Q: What is the target, and where does the binder sit?
The target sequence: MMADEVEDDNIIFVGTKAPMNYVIAVLTEFKKNNEVIIKARGRSISKAVETGLLVIKKFMKEAEIIEIKVDLENIIDDKTQKPMDIPAIEIYLATPEK
The starting nanobody: QVQLVESGGGSVQAGGSLRLSCAASGVISRIKWMGWFRQAPGKQREFVAAIWVGDDDTYYADSVKGRFTITRDNAKNTMYLQMDSLKPEDTAVYYCNAFPQIAKGDYDPYWGQGTQVTVSS

Co-folded model of the target and the binder:
């Protein structure tokens, strides 16, 4: 097994990289799935929205944002080691058909 | 480790053509996407074109659609960017890049060193 961490294959977590990194990841997932979920927390939420919009407006116009979920998540801040609530987003993208 | 080496850059008059090559070597079996980005002086690096390694599906920035064609030779592990109808606005350093399958977007892509393209009026 070359990679043991093959989680939910249709989920892209947006972190600190440039938006195009995540756009390419989303496009790659659409090769295997007709739904892709973009997830982000805190300051990465804006980038997650940008990623989804770039996909549907610029790269894969047949795709749509079909659902957006937002919530608070309780996490432990790695730097401070204190609990905190952080906003989180899930953006569901889908194509009409494969 | 993956190494990417670009070639084919140079100077050309507006309306002319150039063909860029990007040869990939190393542990390339995990590469799913290869592409081209470019950076003009004083500007941010921007996407130009990409190709899916499996089925050769392609994606293009709006500014280059109809003028640039990305292709790939699987046997040589080489990607090409045919650039036709070149404009002064296409002047930039062109970078080859590649994304591994397991990146999920949070791993750094591999980058080439860049090749200069200059289009004069």
């Amino acid at each position: 097994m070359m990679a043991d961490e093959v989680e939910d294959d249709n989920i892209i977590f947006v972190g600190t990289k440039a938006p195009m990194n995540y756009v390419i990841a989303v496009l790659t997932e659409f090769k295997k799935n007709n739904e892709v979920i973009i997830k982000a927390r805190g300051r990465s939420i804006s980038k997650a929205v940008e990623t989804g919009l770039l996909v549907i407006k610029k790269f894969m116009k047949e795709a749509e944002i079909i659902e957006i979920k937002v919530d608070l998540e309780n996490i432990i801040d790695d730097k401070t080691q204190k609990p905190m609530d952080i906003p989180a987003i899930e953006i569901y993208l889908a194509t009409p058909e494969k | 480790q993956v190494q990417l080496v670009e070639s084919g850059g140079g100077s050309v008059q507006a309306g002319g053509s150039l063909r860029l090559s990007c040869a990939a070597s190393g542990v390339i079996s995990r590469i799913k996407w290869m592409g081209w980005f470019r950076q003009a002086p004083g500007k941010q690096r921007e996407f130009v074109a990409a190709i899916w390694v499996g089925d050769d599906d392609t994606y293009y920035a709006d500014s280059v659609k109809g003028r640039f064609t990305i292709t790939r030779d699987n046997a040589k592990n080489t990607m090409y960017l045919q650039m036709d109808s070149l404009k002064p606005e296409d002047t930039a350093v062109y970078y080859c890049n590649a994304f591994p399958q397991i990146a999920k977007g949070d791993y750094d892509p591999y980058w080439g060193q860049g090749t200069q393209v200059t289009v004069s009026s």

A: The target is Alba, a DNA/RNA-binding protein from a Thermoplasmatota archaeon. The site centres on a helical face bearing M20, N21, I24, L27, T28 and K31, with F59 on another helix and D9 and K17 in loops. Nanobody residues are numbered sequentially, without an antibody numbering scheme. All structures and binding changes here are computed, not measured.

Q: Does W52F, in the binder's CDR2, weaken or strengthen the predicted grip?

A: It strengthens it, and becomes the incumbent. The tryptophan lies against target T28 and K31, the phenylalanine against L27 and K31. Binder I102 also reaches I24 and T28, while binder D106 loses a hydrogen bond to target Y22. The smaller ring may let the loops settle more snugly.

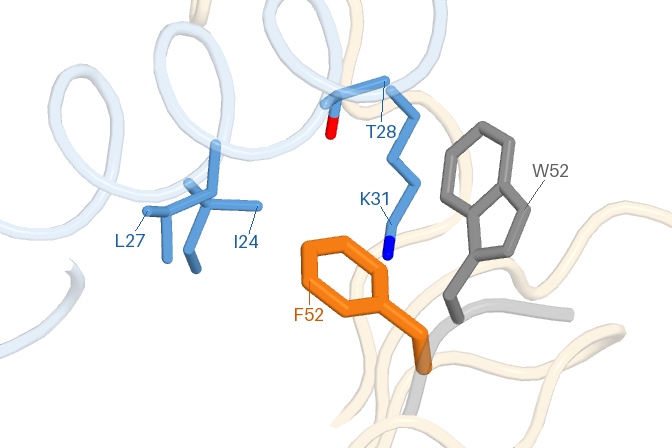
W52F near target L27, T28 and K31, with the old side chain gray, the new one orange and target residues blue. In every panel, a dashed line is a polar contact in that particular model; a bond that most other predictions lack is treated as absent in the text.

Q: Is Y59E/G105L an improvement?

A: No, a large predicted regression, with no reliable pose. Binder Y59 normally rests on target L27 and F59, and the backbone of binder G105 hydrogen-bonds to N21. A charge on that oily patch or extra bulk at the glycine could be responsible.

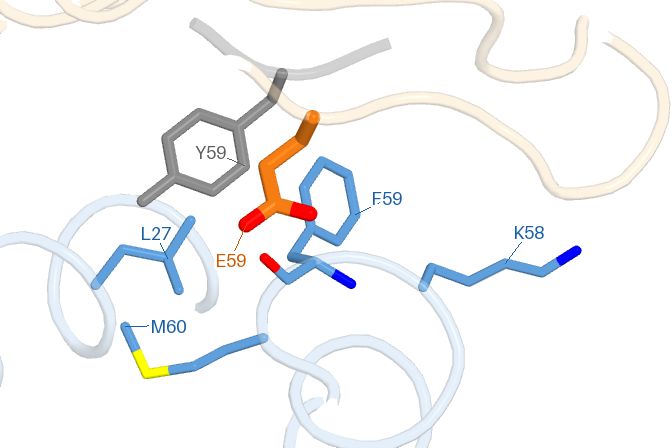
Y59E near target L27 and F59.

Q: Would K104P bind less well than the incumbent?

A: Yes, far less well in the model, which cannot place it with confidence. This CDR3 lysine hydrogen-bonds to the backbone of target D9 and I11 and forms a salt bridge with D9. Proline cannot supply these bonds and may also distort the loop.

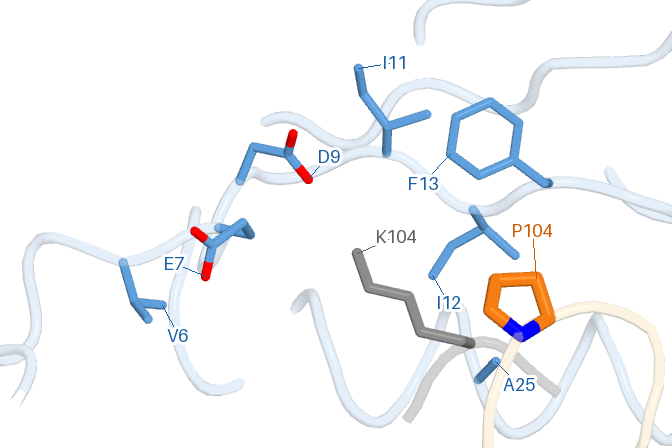
K104P near target D9 and I11.

Q: What does K104R/P109A do to the grip?

A: It is predicted to strengthen it, and both substitutions are kept. Arginine retains the bond to D9's backbone, lies against D8 and D9, and bridges to E29, although target K32 puts a like charge nearby. A109 grazes N21, where proline had no steady contact. Binder D106 gains a salt bridge to K17 and F99 reaches M20, while I102 and G105 lose their contacts. Neither substitution can be credited alone.

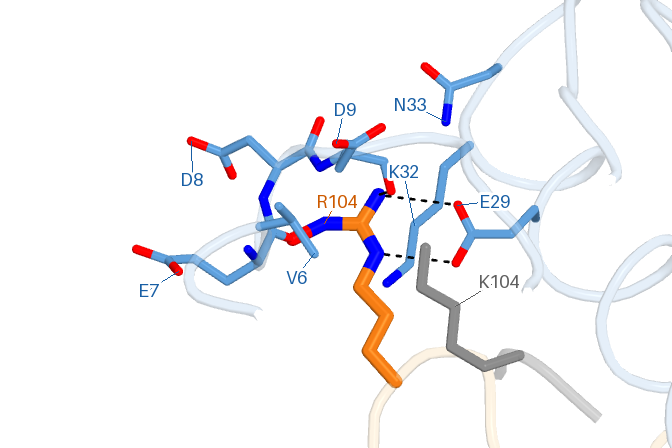
K104R near target D8, D9, E29 and K32, with the old binder laid onto the new pose.

Q: Does F52L improve binding?

A: No, the prediction is far worse, and no dependable pose emerges. F52 lies against target K31. Leucine is also hydrophobic, so the flat aromatic ring may be what matters.

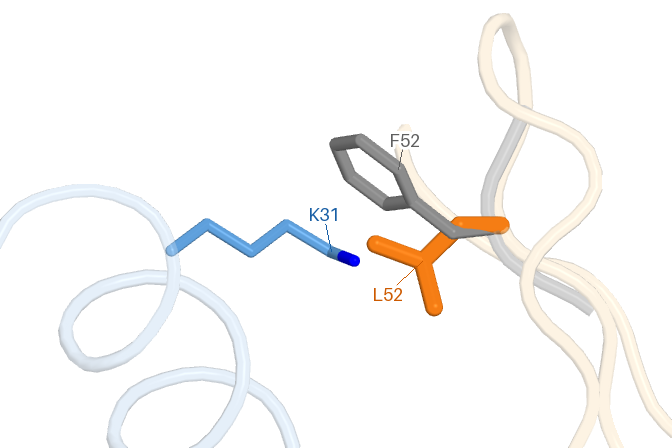
F52L near target K31, with the variant laid onto the earlier design's pose.

Q: Would P100T bind less well?

A: No, it is expected to bind better and becomes the incumbent. Neither residue at this CDR3 position touches the target steadily, and binder R104 loses contact with D8. The contacts do not explain the gain.

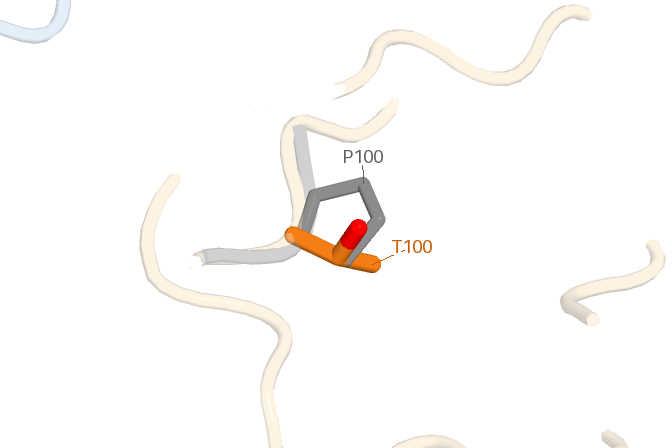
P100T, with no target residue close enough to be drawn.

Q: Does D106E loosen or tighten the hold?

A: It loosens the modelled hold. The aspartate forms a salt bridge with target K17, whereas glutamate finds no lasting partner. The charge is the same, so the extra length probably misplaces it.

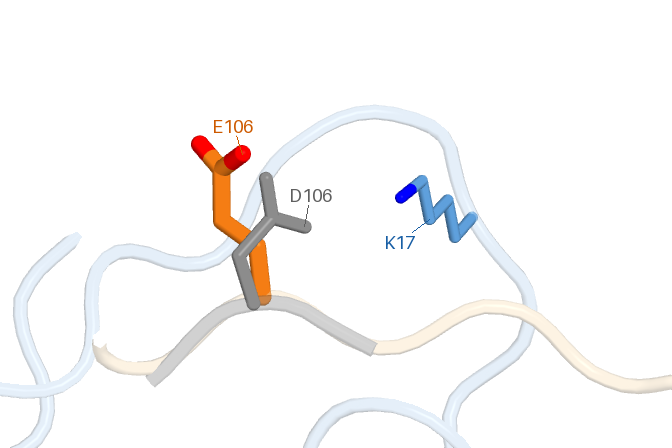
D106E near target K17.

Q: Is Y59H/D106W a step forward?

A: No, a large step back in predicted binding. Histidine keeps target L27 but loses target F59. Tryptophan trades the K17 salt bridge for contact with F13, and binder R104 loses its bond to D9's backbone. Any of these losses could contribute.

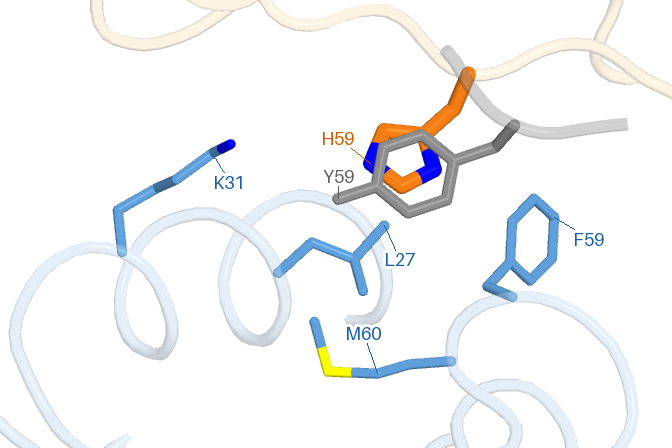
Y59H near target L27 and F59.

Q: Would W33V/Y107F fall short of the incumbent?

A: No, it is predicted to bind better, and both substitutions carry forward. In CDR1, W33 covers target I24, L27 and K31 and hydrogen-bonds to T28; valine touches only I24, while binder F52 regains L27. In CDR3, F107 loses tyrosine's hydrogen bond to T28 but still covers I24, A25 and T28, with backbone bonds to K17 and N21. The side-chain bonds to T28 appear dispensable, though the source of the gain is unclear.

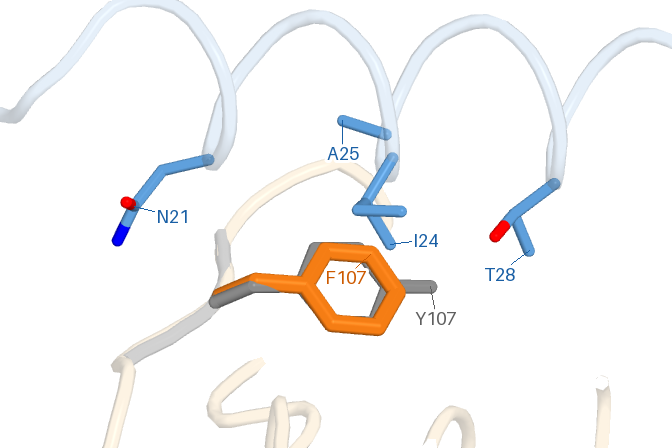
Y107F near target N21, I24, A25 and T28.

Q: Does R104H weaken or strengthen the grip?

A: Neither; the computed grip is essentially unchanged, and arginine stays. Histidine keeps the contact and backbone bond with target D9. A hydrogen bond to E29 replaces the salt bridge, and the like-charge encounter with K32 disappears, so the changes may cancel.

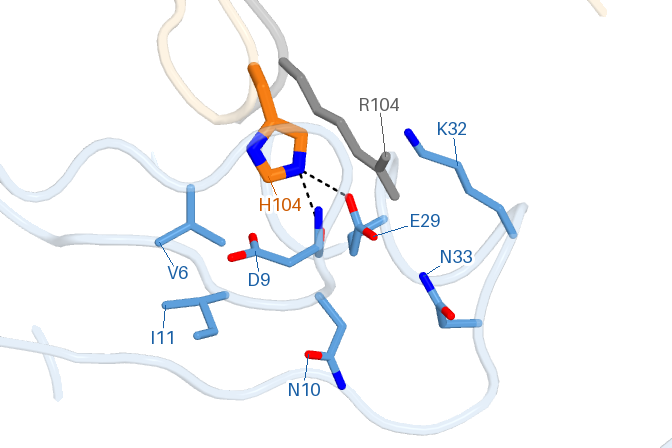
R104H near target D9, E29 and K32.

Q: Does F52N/D57F represent an improvement?

A: No, a predicted regression. The ring against target L27 and K31 goes, as does D57's salt bridge to K31. Both replacements merely brush that lysine, so a ring at 57 apparently cannot make up for the losses.

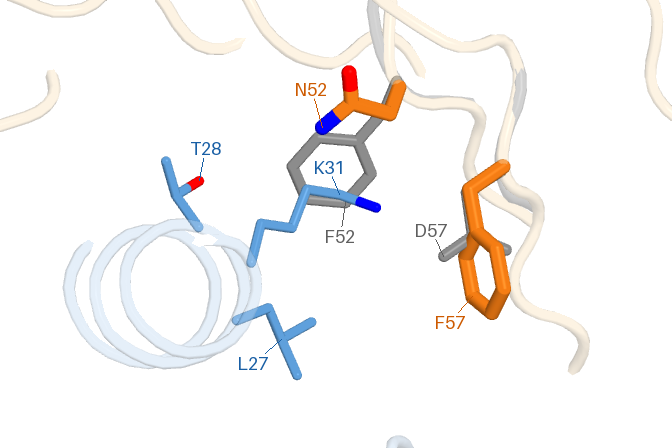
F52N/D57F near target L27, T28 and K31.

Q: Would D55S/D57N bind less well?

A: Yes, according to the model. Both CDR2 aspartates pair with target K31. Serine only skims it and asparagine makes no steady contact, which suggests that polarity without negative charge is insufficient here.

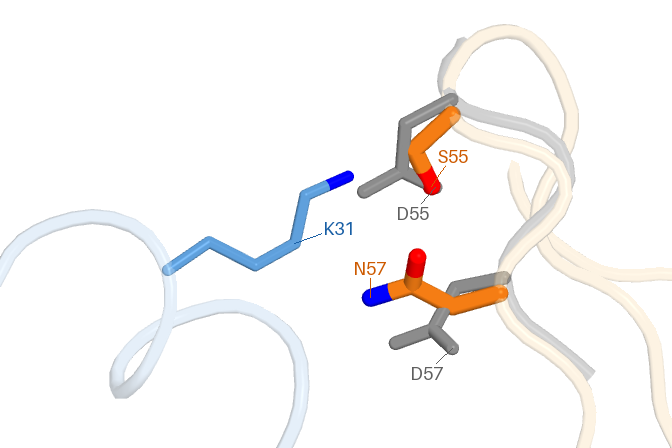
D55S/D57N near target K31.

Q: Which way does D55Q/F99L move the grip?

A: It weakens the predicted grip greatly. Glutamine gives up the K31 salt bridge. F99, in CDR3, spans target M20, N21 and I24, but leucine misses M20. Binder F107 also loses I24 and its backbone bond to N21. This round cannot divide the blame.

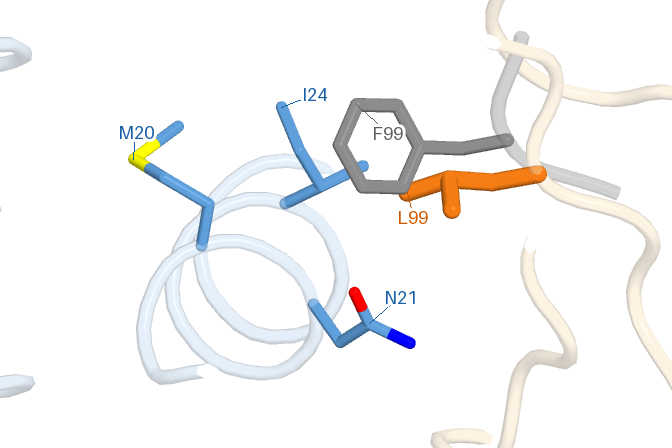
F99L near target M20, N21 and I24.

Q: Is F99K an improvement?

A: No, a large computed regression. Lysine still reaches target N21 and I24 but loses M20. A flexible, charged chain is probably a poor substitute for a ring on this mostly nonpolar surface.

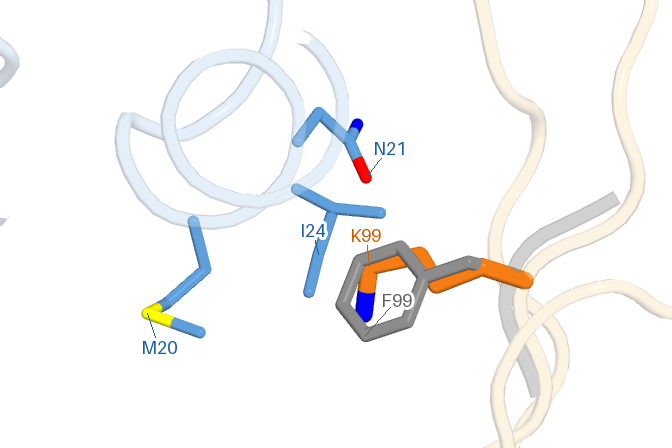
F99K near target M20, N21 and I24.

Q: Would F52Y bind less well than the incumbent?

A: No, it is expected to bind about as well, so phenylalanine stays. Tyrosine keeps target K31 and exchanges L27 for T28, hydrogen-bonding to its side chain and backbone. The ring seems to count for more than added hydrogen bonds.

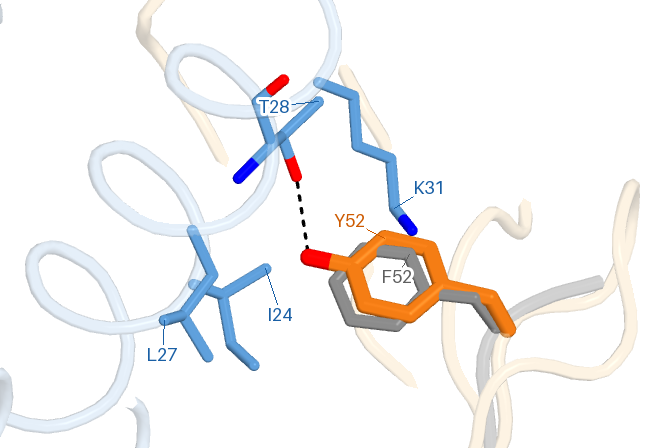
F52Y near target L27, T28 and K31.

Q: Does R104L/D108S strengthen or weaken the hold?

A: The modelled hold weakens. Leucine still touches target D9 but forms neither the backbone bond nor the bridge to E29. Serine replaces D108's salt bridge to K17 with glancing contacts at K17 and N21. Either polar loss could matter.

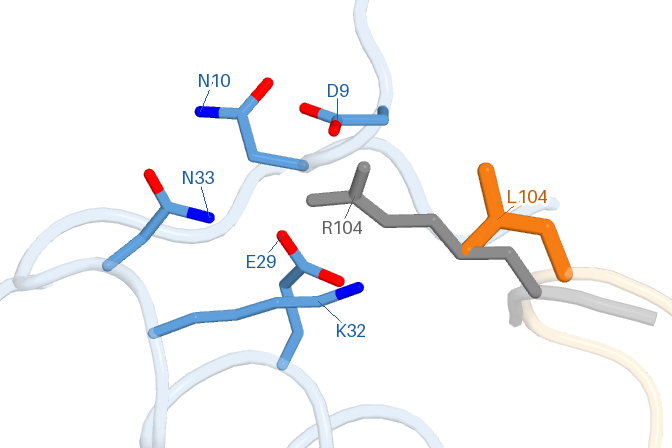
R104L near target D9, E29 and K32.

Q: Does F99I/F107N improve on the incumbent?

A: No, it is predicted to be far worse and yields no trustworthy pose. The two binder rings share target I24 and together cover M20, N21, A25 and T28. Removing both probably strips out the hydrophobic centre of the interface.

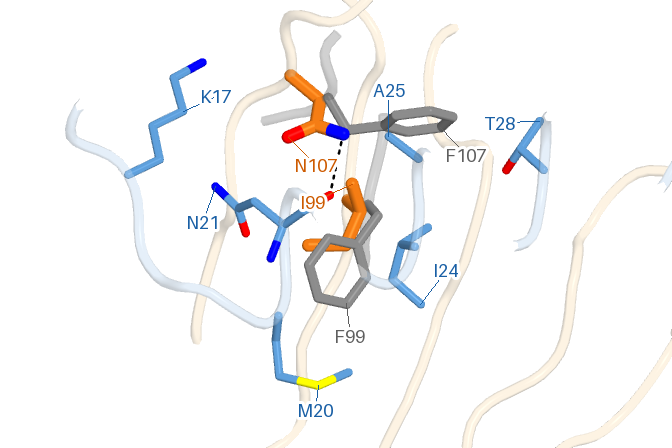
F99I/F107N near target M20, N21, I24, A25 and T28.

Q: Would F99L alone bind less well?

A: Yes, far less well by prediction, so it needs no help from D55Q to do harm. Leucine touches only target I24, and binder F107 again loses I24 and its bond to N21. F99 may help position the other ring.

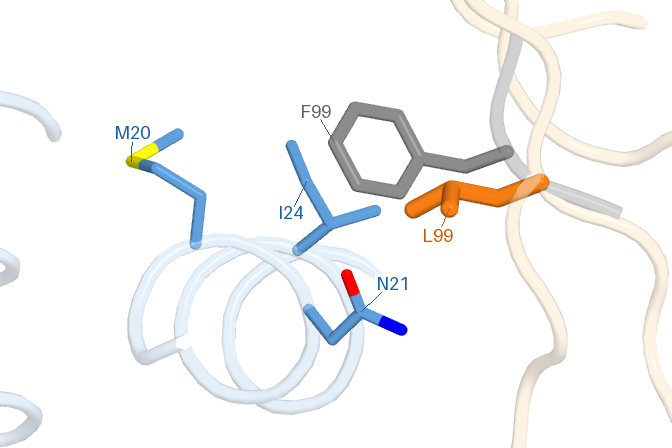
F99L near target M20, N21 and I24.

Q: And does F99I alone weaken or strengthen the grip?

A: It weakens it greatly in the model. Isoleucine keeps target I24 but loses M20 and N21, and binder F107 slips off I24. Hydrophobicity without the ring's shape and reach seems inadequate.

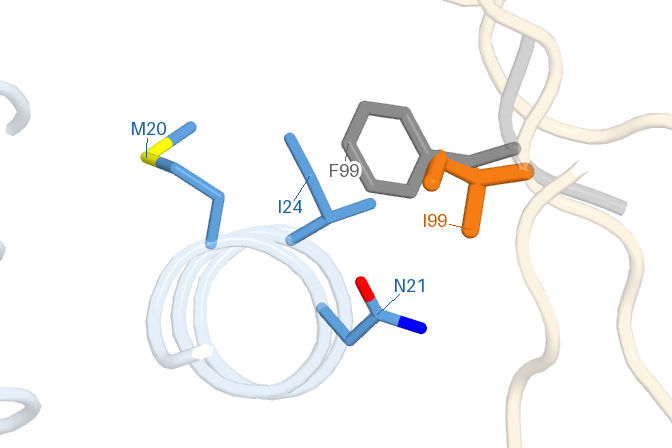
F99I near target M20, N21 and I24.

Q: Which design is best overall?

A: The one carrying W33V/W52F/P100T/K104R/Y107F/P109A, which has a confidently modelled interface and is predicted to bind far better than the start.
Its sequence: QVQLVESGGGSVQAGGSLRLSCAASGVISRIKVMGWFRQAPGKQREFVAAIFVGDDDTYYADSVKGRFTITRDNAKNTMYLQMDSLKPEDTAVYYCNAFTQIARGDFDAYWGQGTQVTVSS

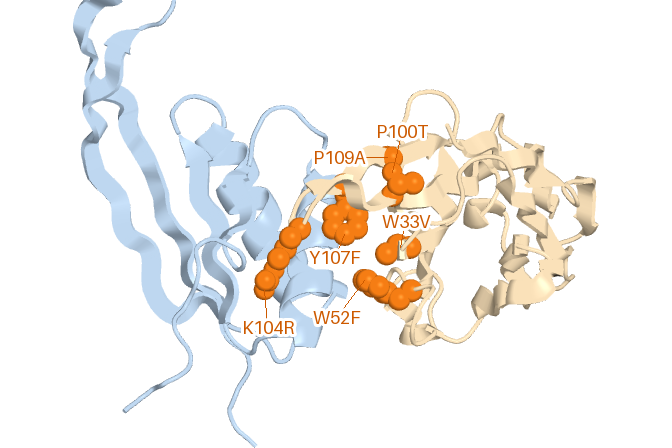
The final complex, with the target pale blue, the binder pale orange and side chains that differ from the start as orange spheres.

Q: What does this target want from a binder?

A: The predictions favor aromatic rings along its helical face. Binder F99 covers M20, N21 and I24, and leucine, isoleucine and lysine all do far worse there. F107 sits alongside over I24, A25 and T28. Position 52 suits phenylalanine or tyrosine against K31, while valine suffices at 33. Binder Y59 covers target L27 and F59 and looks worth keeping, though it is only changed in pairs. Framework F37 and F47 touch target M20 and F59 but are untested.

Around that centre, the predictions favor aspartates facing the target's lysines: binder 55 and 57 at K31, and 106 and 108 at K17. Position 104 suits a hydrogen-bond donor, arginine or histidine, reaching D9 and E29. They argue against aliphatic replacements at 52 or 99, proline at 104, lengthening D106, and neutralizing the acidic pair at K31.